# Mutants of a minibinder against a DNA2/NAM7 helicase-like protein

The target was a DNA2/NAM7 helicase-like C-terminal domain-containing protein from Agaricomycetes.

Target sequence: MPIPIGKFISSNVYDNKLKSQHDLTDWKVCRFVNVKGSNEKRKGTSWVNELEIETAVAIAGTLHSRGLSFRIITPYDPQKCLLETALKSKKLPSEDKCFNVDSFQGNEADYIIISLVRTAKLGFLREDRRANVMLTRCKKGMVICTNRAFIAGVAKKSLVGKLAKHVGEKAWIDSQQVRFANVNPFS

Starting binder sequence: SMAGYYRVMIAPFLELFMERARELLAAGDYEELRRHVRENMAFLAYRREKLEEYEREEAEEARRQ

Folding the sequences together gives this model.
Amino acid sequence: MPIPIGKFISSNVYDNKLKSQHDLTDWKVCRFVNVKGSNEKRKGTSWVNELEIETAVAIAGTLHSRGLSFRIITPYDPQKCLLETALKSKKLPSEDKCFNVDSFQGNEADYIIISLVRTAKLGFLREDRRANVMLTRCKKGMVICTNRAFIAGVAKKSLVGKLAKHVGEKAWIDSQQVRFANVNPFS
Amino acid sequence: SMAGYYRVMIAPFLELFMERARELLAAGDYEELRRHVRENMAFLAYRREKLEEYEREEAEEARRQ
């Protein structure tokens, strides 16, 4: 039923501040991978990012080798299709593993790998409600493959940009660690 | 912890919500402002529900030990 909007928001903010001081260093369930040198590329009327594909698939391989269940989501259909193909080419589980954000709405998975794709302009990140959906799909952990300069710059006022600022510097991992050193971003 | 994540995520969410609300108010777009408020109240309710769910799971795990 209706609640005064200001009171509802104040109650949620006040409760969160008290509890979040206790959990300020809990960055291990919300990780960011900086895919250095990554660039968006136009594909038809949409977008792809090849280095993010390589990075996300490497993370998926590491999770799979440790017996952990994963799903990969991305805002862009061509990226989703290329992610699925890349999983197949690496002989990793690929059936029902890659989704766009809209097709995964209403579903959850233990570990979510997100490929944001865009590095020059906001694109999907302008859409607050869909970004909220993307950020609430994991049951045990989420890792966002993106470009750190883009998140701290062009996208700094987006939901993802504000989230990255709040969880802090320790949440970031360089892509080299997940691609070449088999680092599990959640351990 | 996932409870920790849901506790932490409220801050960036509310910052964005308020920024967008102020912009809509300044533009005089009252219909979109009402929609913006309504949809974000729904998400706040969802977040509280998920937080309570994860807090219950943590409490149950602690009792088993």

All structures and effects on binding were computed rather than measured.

## 1. Val37Ile

Val37Ile was flagged as probably binding more loosely than the starting design, which remained the current lead. Both side chains, in binder helix 2, rested against target Ile5. Binder Val8 traded target His166 for Leu24, but the contacts offered no clear explanation.

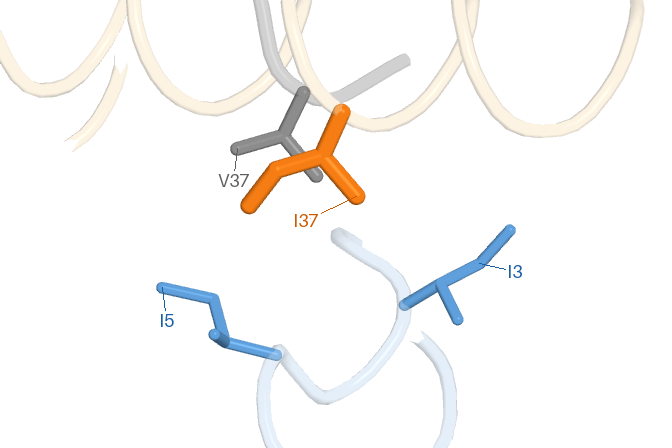
Val37Ile near target Ile3 and Ile5, with the old side chain gray, the new one orange and target residues blue. Throughout, dashed lines are the polar contacts of just the one model drawn; the text goes by what most predictions agree on, which may be fewer bonds.

## 2. Leu14Met, Val37Ile, Phe43Asp

The Leu14Met, Val37Ile and Phe43Asp mutant was predicted to be a far worse binder than the current lead. Binder residue 14 left target Ile9, while residue 43 exchanged packing against target Asn132 and Thr136 for a salt bridge to Arg129. The binder shifted, and its Arg20 lost a salt bridge to target Asp128. Lost packing may have outweighed the new charge pair.

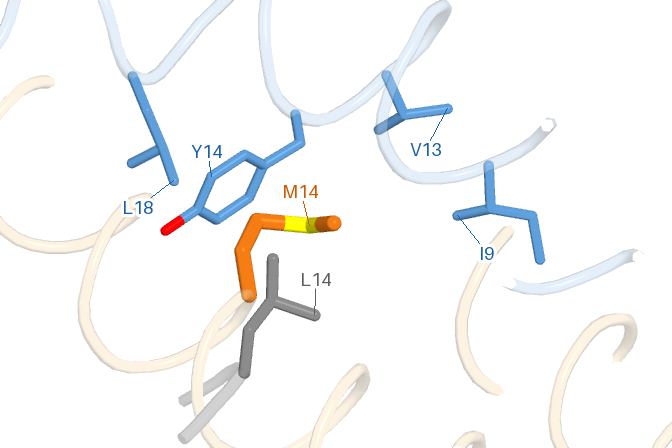
Leu14Met with target Ile9, Val13, Tyr14 and Leu18.

## 3. Val8Thr, Phe13Thr, Lys50Arg

Versus the current lead, the Val8Thr, Phe13Thr and Lys50Arg mutant was computed to bind much more weakly. Originally, binder Val8 met target His166, Phe13 grazed target Asn132 and Leu159, and Lys50 paired with target Glu108. The mutant could not be placed reliably, perhaps because the threonines reduced the hydrophobic surface of helix 1.

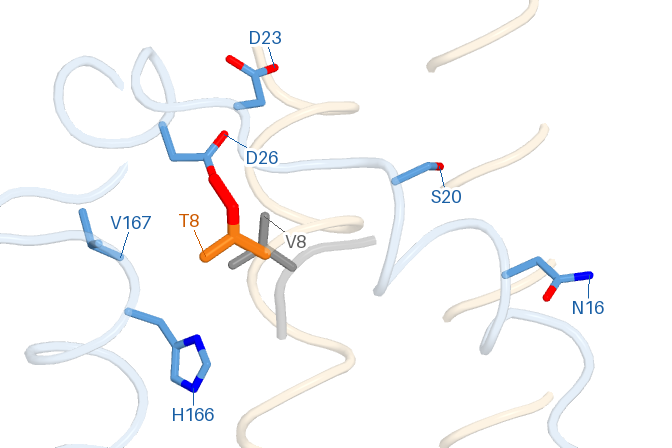
Val8Thr with target Asp23, His166 and Val167.

## 4. Ala11Asn, Leu16Asn, Leu51Thr

Ala11Asn, Leu16Asn and Leu51Thr made predicted binding far worse. Binder Ala11 had touched target His166, Leu16 had nestled against target Asp128, Leu159 and Lys162, and Leu51 had no stable partner. No dependable complex emerged, suggesting that polar amides suited these packing sites poorly.

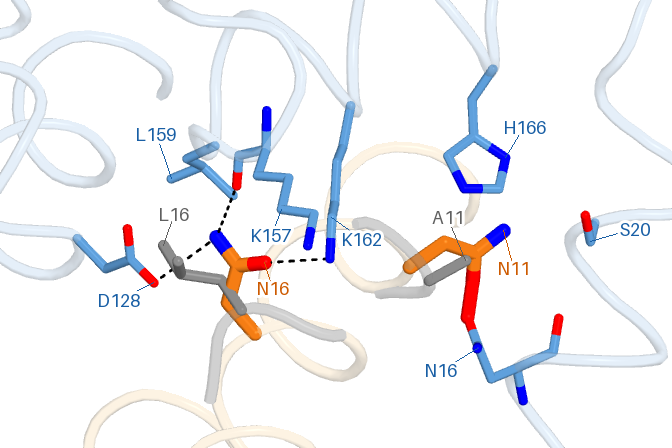
Leu16Asn and Ala11Asn with target Asp128, Leu159, Lys162 and His166.

## 5. Glu19Arg

Carrying Glu19Arg, the modelled complex appeared far less stable than that of the current lead. Glu19, in binder helix 1, had formed a salt bridge with target Lys162, whereas the mutant's position was uncertain. Reversing the charge probably turned attraction into repulsion.

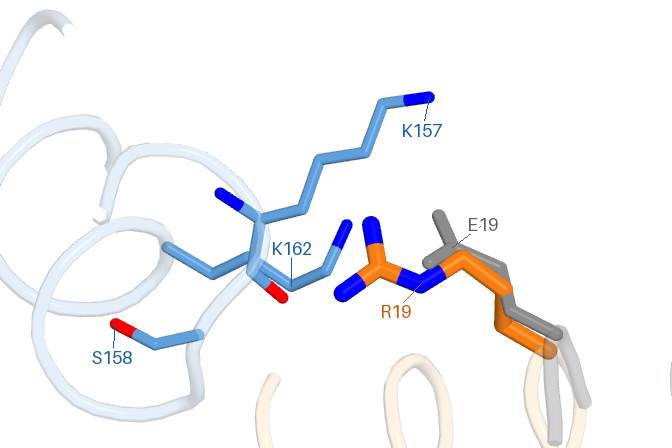
Glu19Arg, laid onto the earlier design's pose, with target Lys157, Ser158 and Lys162.

## 6. Arg7Lys, Glu15Gln, Leu16Ala

Arg7Lys, Glu15Gln and Leu16Ala together were expected to bind far more loosely than the current lead. Binder Arg7 and Glu15 had formed salt bridges with target Asp23 and Lys162, respectively. No trustworthy binding mode remained, plausibly because both a negative charge and leucine packing were removed beside Lys162.

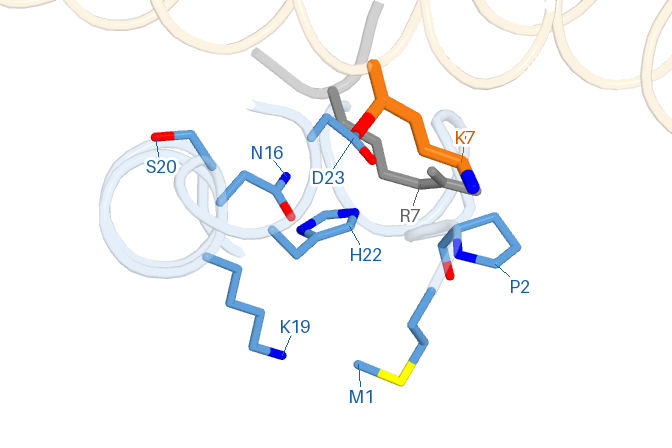
Arg7Lys with target Lys19, Ser20 and Asp23.

## 7. Leu14Met

The Leu14Met mutant was predicted to be about as good a binder as the current lead and was not retained. Methionine kept leucine's contact with target Ile9 and also reached Val13. This patch apparently accepted either hydrophobic side chain.

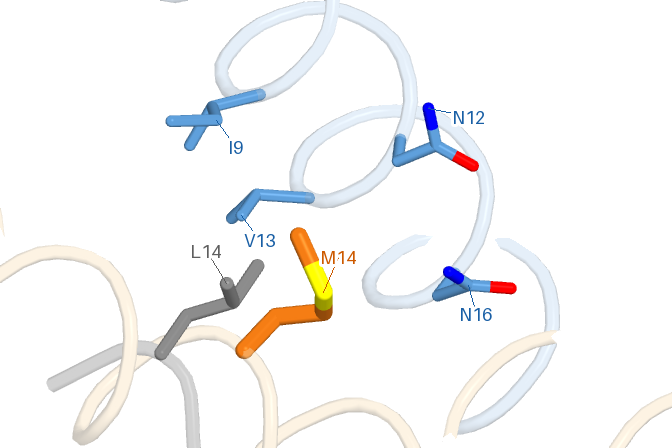
Leu14Met with target Ile9, Asn12, Val13 and Asn16.

## 8. Arg47Asp

Set against the current lead, the Arg47Asp mutant was computed to bind more tightly and was carried forward as the new lead. Arg47, in binder helix 2, had lacked a lasting target contact, whereas aspartate hydrogen-bonded to target Asn132. A short acceptor probably suited that amide better than a long, positive side chain. Helix 1 also repacked, with binder Met9 moving from target Thr136 to Leu163 and binder Phe13 reaching target Asp128.

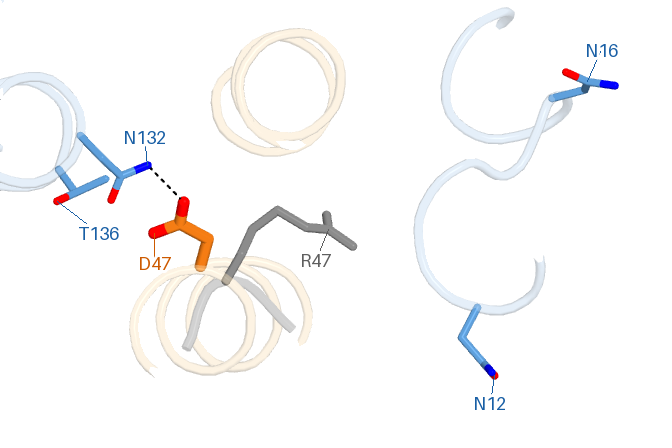
Arg47Asp with target Asn12, Asn16, Asn132 and Thr136.

## 9. Tyr5Phe, Leu14Met, Asn40Ser

Tyr5Phe, Leu14Met and Asn40Ser made the current lead's predicted binding worse. Binder residue 5 kept its packing but lost its hydrogen bond to the backbone of target Leu135. Binder residue 14 lost target Val13, and residue 40 switched from packing against target Arg129 to hydrogen bonding with it. The new bond apparently did not offset the losses.

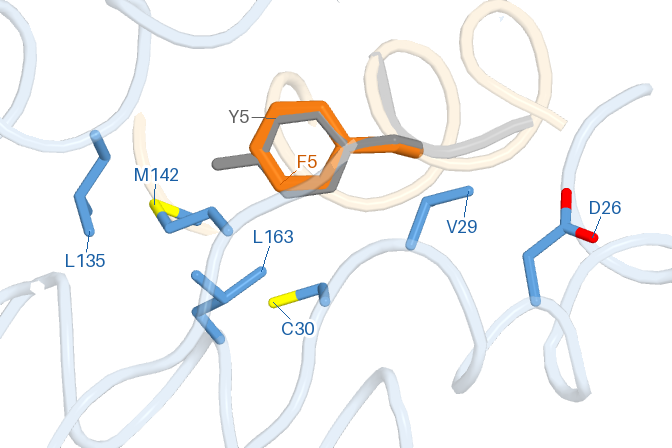
Tyr5Phe with target Val29, Cys30, Leu135, Met142 and Leu163.

## 10. Arg7Lys, Leu16Ala, Leu25Ala

With Arg7Lys, Leu16Ala and Leu25Ala, the modelled complex appeared much less stable than that of the current lead. Binder Ala16 lost target Leu159 and only brushed Asp128 and Lys162. Binder positions 7 and 25 made little or no contact before or after, so shortening Leu16 was the likeliest cause, although it was not tested alone.

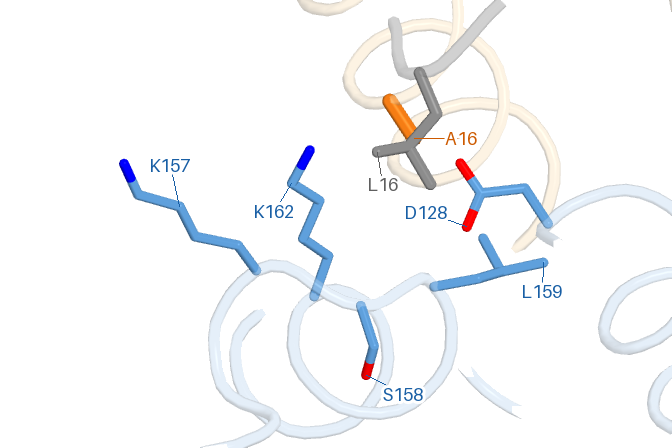
Leu16Ala with target Asp128, Leu159 and Lys162.

## 11. Leu16Ile, Glu39Asp, Tyr54His

The Leu16Ile, Glu39Asp and Tyr54His mutant was flagged by prediction as far looser than the current lead. Binder Ile16 kept leucine's partners, Asp39 preserved the salt bridge to target Arg129, and His54, like tyrosine, merely skimmed target Lys139. These contacts did not explain the large decline.

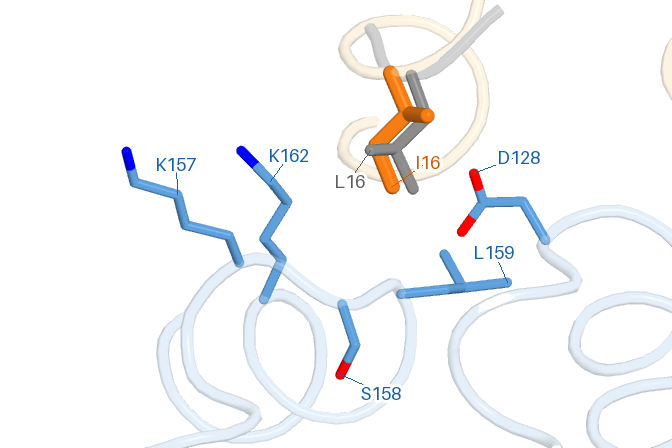
Leu16Ile with target Asp128, Leu159 and Lys162.

## 12. Tyr5Trp

The Tyr5Trp mutant was predicted to be a much poorer binder than the current lead. Tryptophan kept target Val29 and Cys30 and reached Asp26 and Val167, but lost Met142, Leu163 and the hydrogen bond to Leu135. The larger ring probably could not fit where tyrosine had sat.

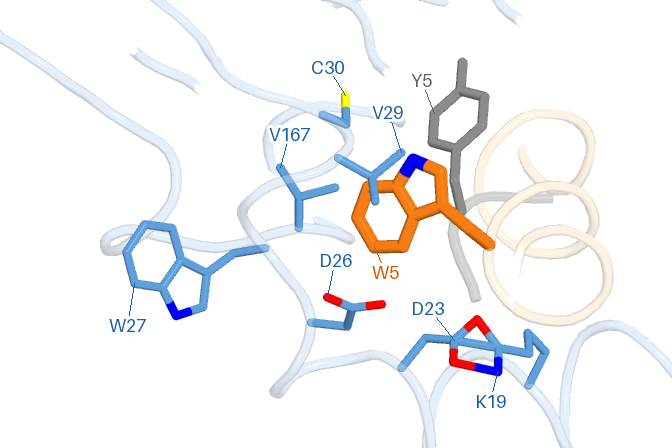
Tyr5Trp with target Asp26, Val29, Cys30 and Val167.

## 13. Tyr5Val

Compared with the current lead, the Tyr5Val mutant was computed to bind far more weakly. Valine touched only target Val29 and Cys138, giving up Cys30, Met142, Leu163 and the backbone hydrogen bond, and the binder moved on the target. Valine seemed too short to fill the pocket.

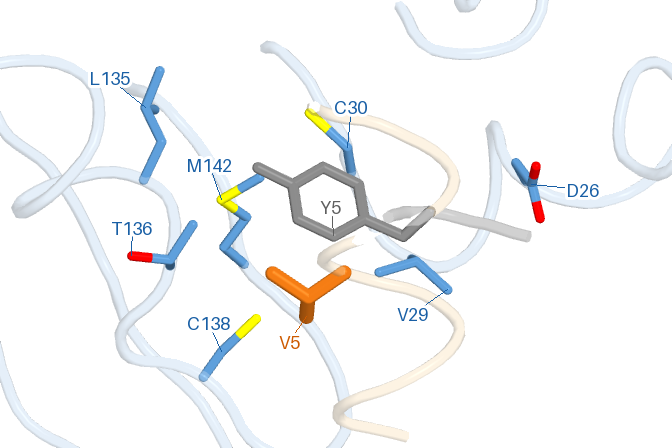
Tyr5Val with target Val29, Cys30, Leu135, Cys138 and Met142.

## 14. Tyr5Phe

Tyr5Phe alone made predicted binding worse than that of the current lead. The ring stayed against target Cys30, Met142 and Leu163, but lost Val29 and the hydrogen bond to Leu135. The penalty was milder than with tryptophan or valine, suggesting that both ring fit and the hydroxyl contributed.

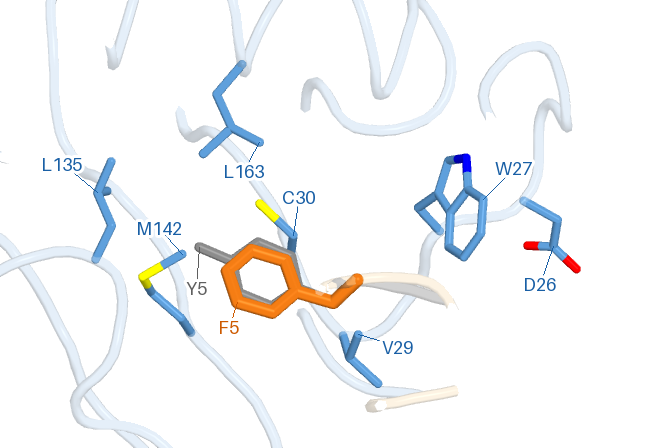
Tyr5Phe with target Val29, Cys30, Leu135, Met142 and Leu163.

## 15. Met2Gln, Phe17Trp, Tyr46Arg

Carrying Met2Gln, Phe17Trp and Tyr46Arg, the modelled complex looked far less stable than that of the current lead. Binder Met2 had lain along the target loop from Cys138 to Lys140, Phe17 had met target Ile9, and Tyr46 had hydrogen-bonded to target Glu108. The mutant had no reliable placement, and the mutations' effects could not be separated.

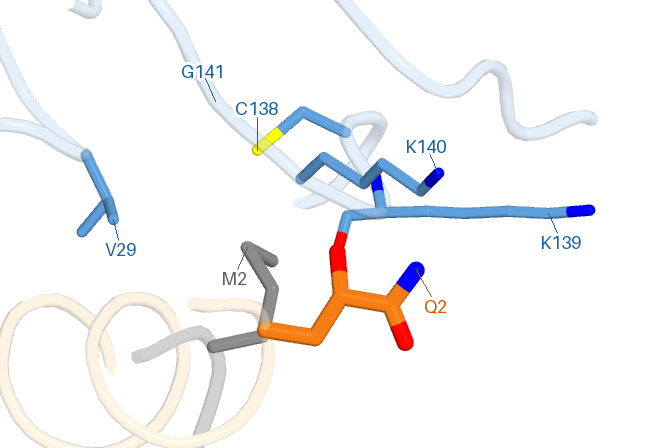
Met2Gln with target Val29, Cys138, Lys139 and Lys140.

## 16. Tyr6Phe, Pro12Leu, Phe17Met

The Tyr6Phe, Pro12Leu and Phe17Met mutant was expected to bind more tightly than the current lead and replaced it. Binder Phe6 kept target Thr136, while Met17 lost target Ile9. Binder Leu12 met target Lys162 and Leu163, where proline had met Leu159, Lys162 and His166, and binder Met9 gained target Leu135 and Leu159. Replacing proline may have regularized helix 1 and improved its packing, but none of these mutations was tested separately.

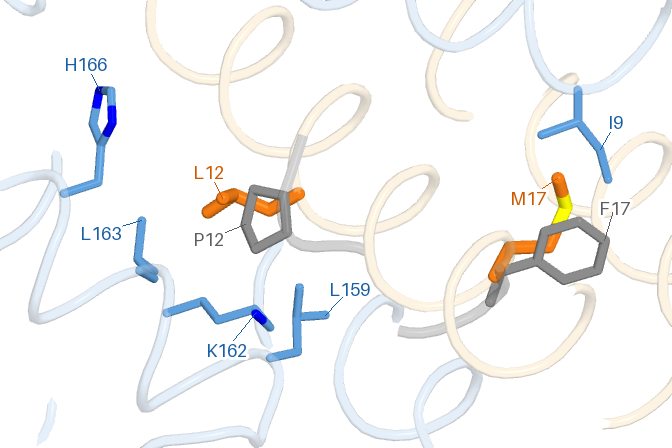
Pro12Leu and Phe17Met with target Ile9, Leu159, Lys162, Leu163 and His166.

## 17. Phe43Leu

The Phe43Leu mutant was predicted to bind about as well as the current lead and was not retained. Phenylalanine had covered target Arg129, Asn132 and Val133, whereas leucine met only Arg129. The ring's extra reach apparently added little.

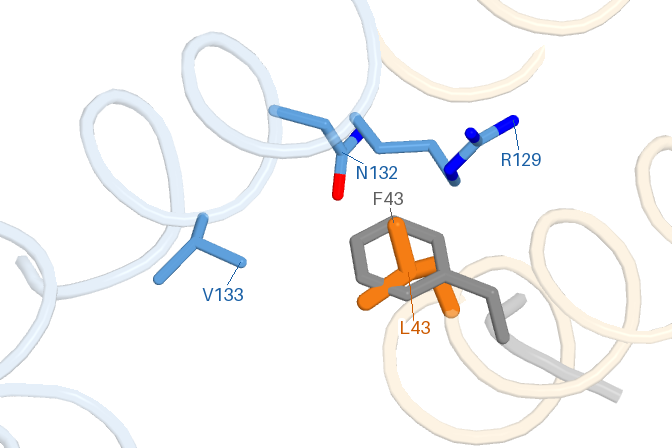
Phe43Leu with target Arg129, Asn132 and Val133.

## Final design and target preferences

The best design was mutant 16, which combined Tyr6Phe, Pro12Leu, Phe17Met and Arg47Asp. It was predicted to bind far better than the starting design, with a confidently modelled interface.

Final binder sequence: SMAGYFRVMIALFLELMMERARELLAAGDYEELRRHVRENMAFLAYDREKLEEYEREEAEEARRQ

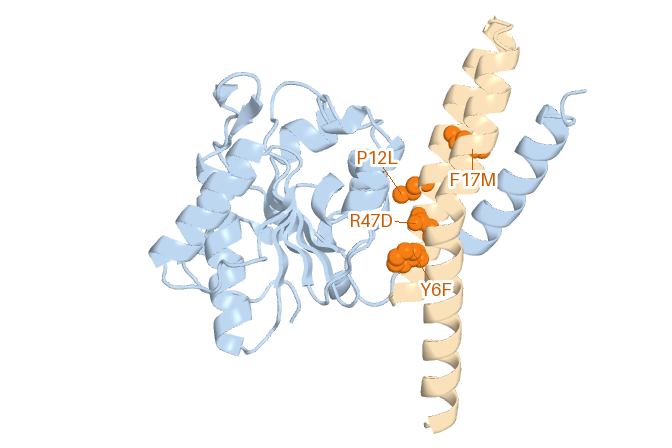
The final complex, with the target pale blue, the binder pale orange and side chains differing from the start as orange spheres.

In binder helix 1, the predictions favored tyrosine at position 5, its ring against target Val29, Cys30, Met142 and Leu163 and its hydroxyl bonded to the Leu135 backbone. Hydrophobic binder residues Met9, Leu12 and Leu16 covered the patch around target Leu159 and Leu163, and every mutant that replaced Leu16 fared far worse, although each carried other mutations. Acidic binder residues Glu15 and Glu19 complemented target Lys162.

In helix 2, the predictions favored aspartate over arginine at position 47, facing target Asn132, and accepted phenylalanine or leucine at position 43. Binder Glu39 and Lys50 paired with target Arg129 and Glu108, respectively, though neither was tested alone. The predictions argued against isoleucine at binder position 37, resizing Tyr5 or removing its hydroxyl, placing arginine at position 19, and combinations that made the packing face of helix 1 smaller or more polar.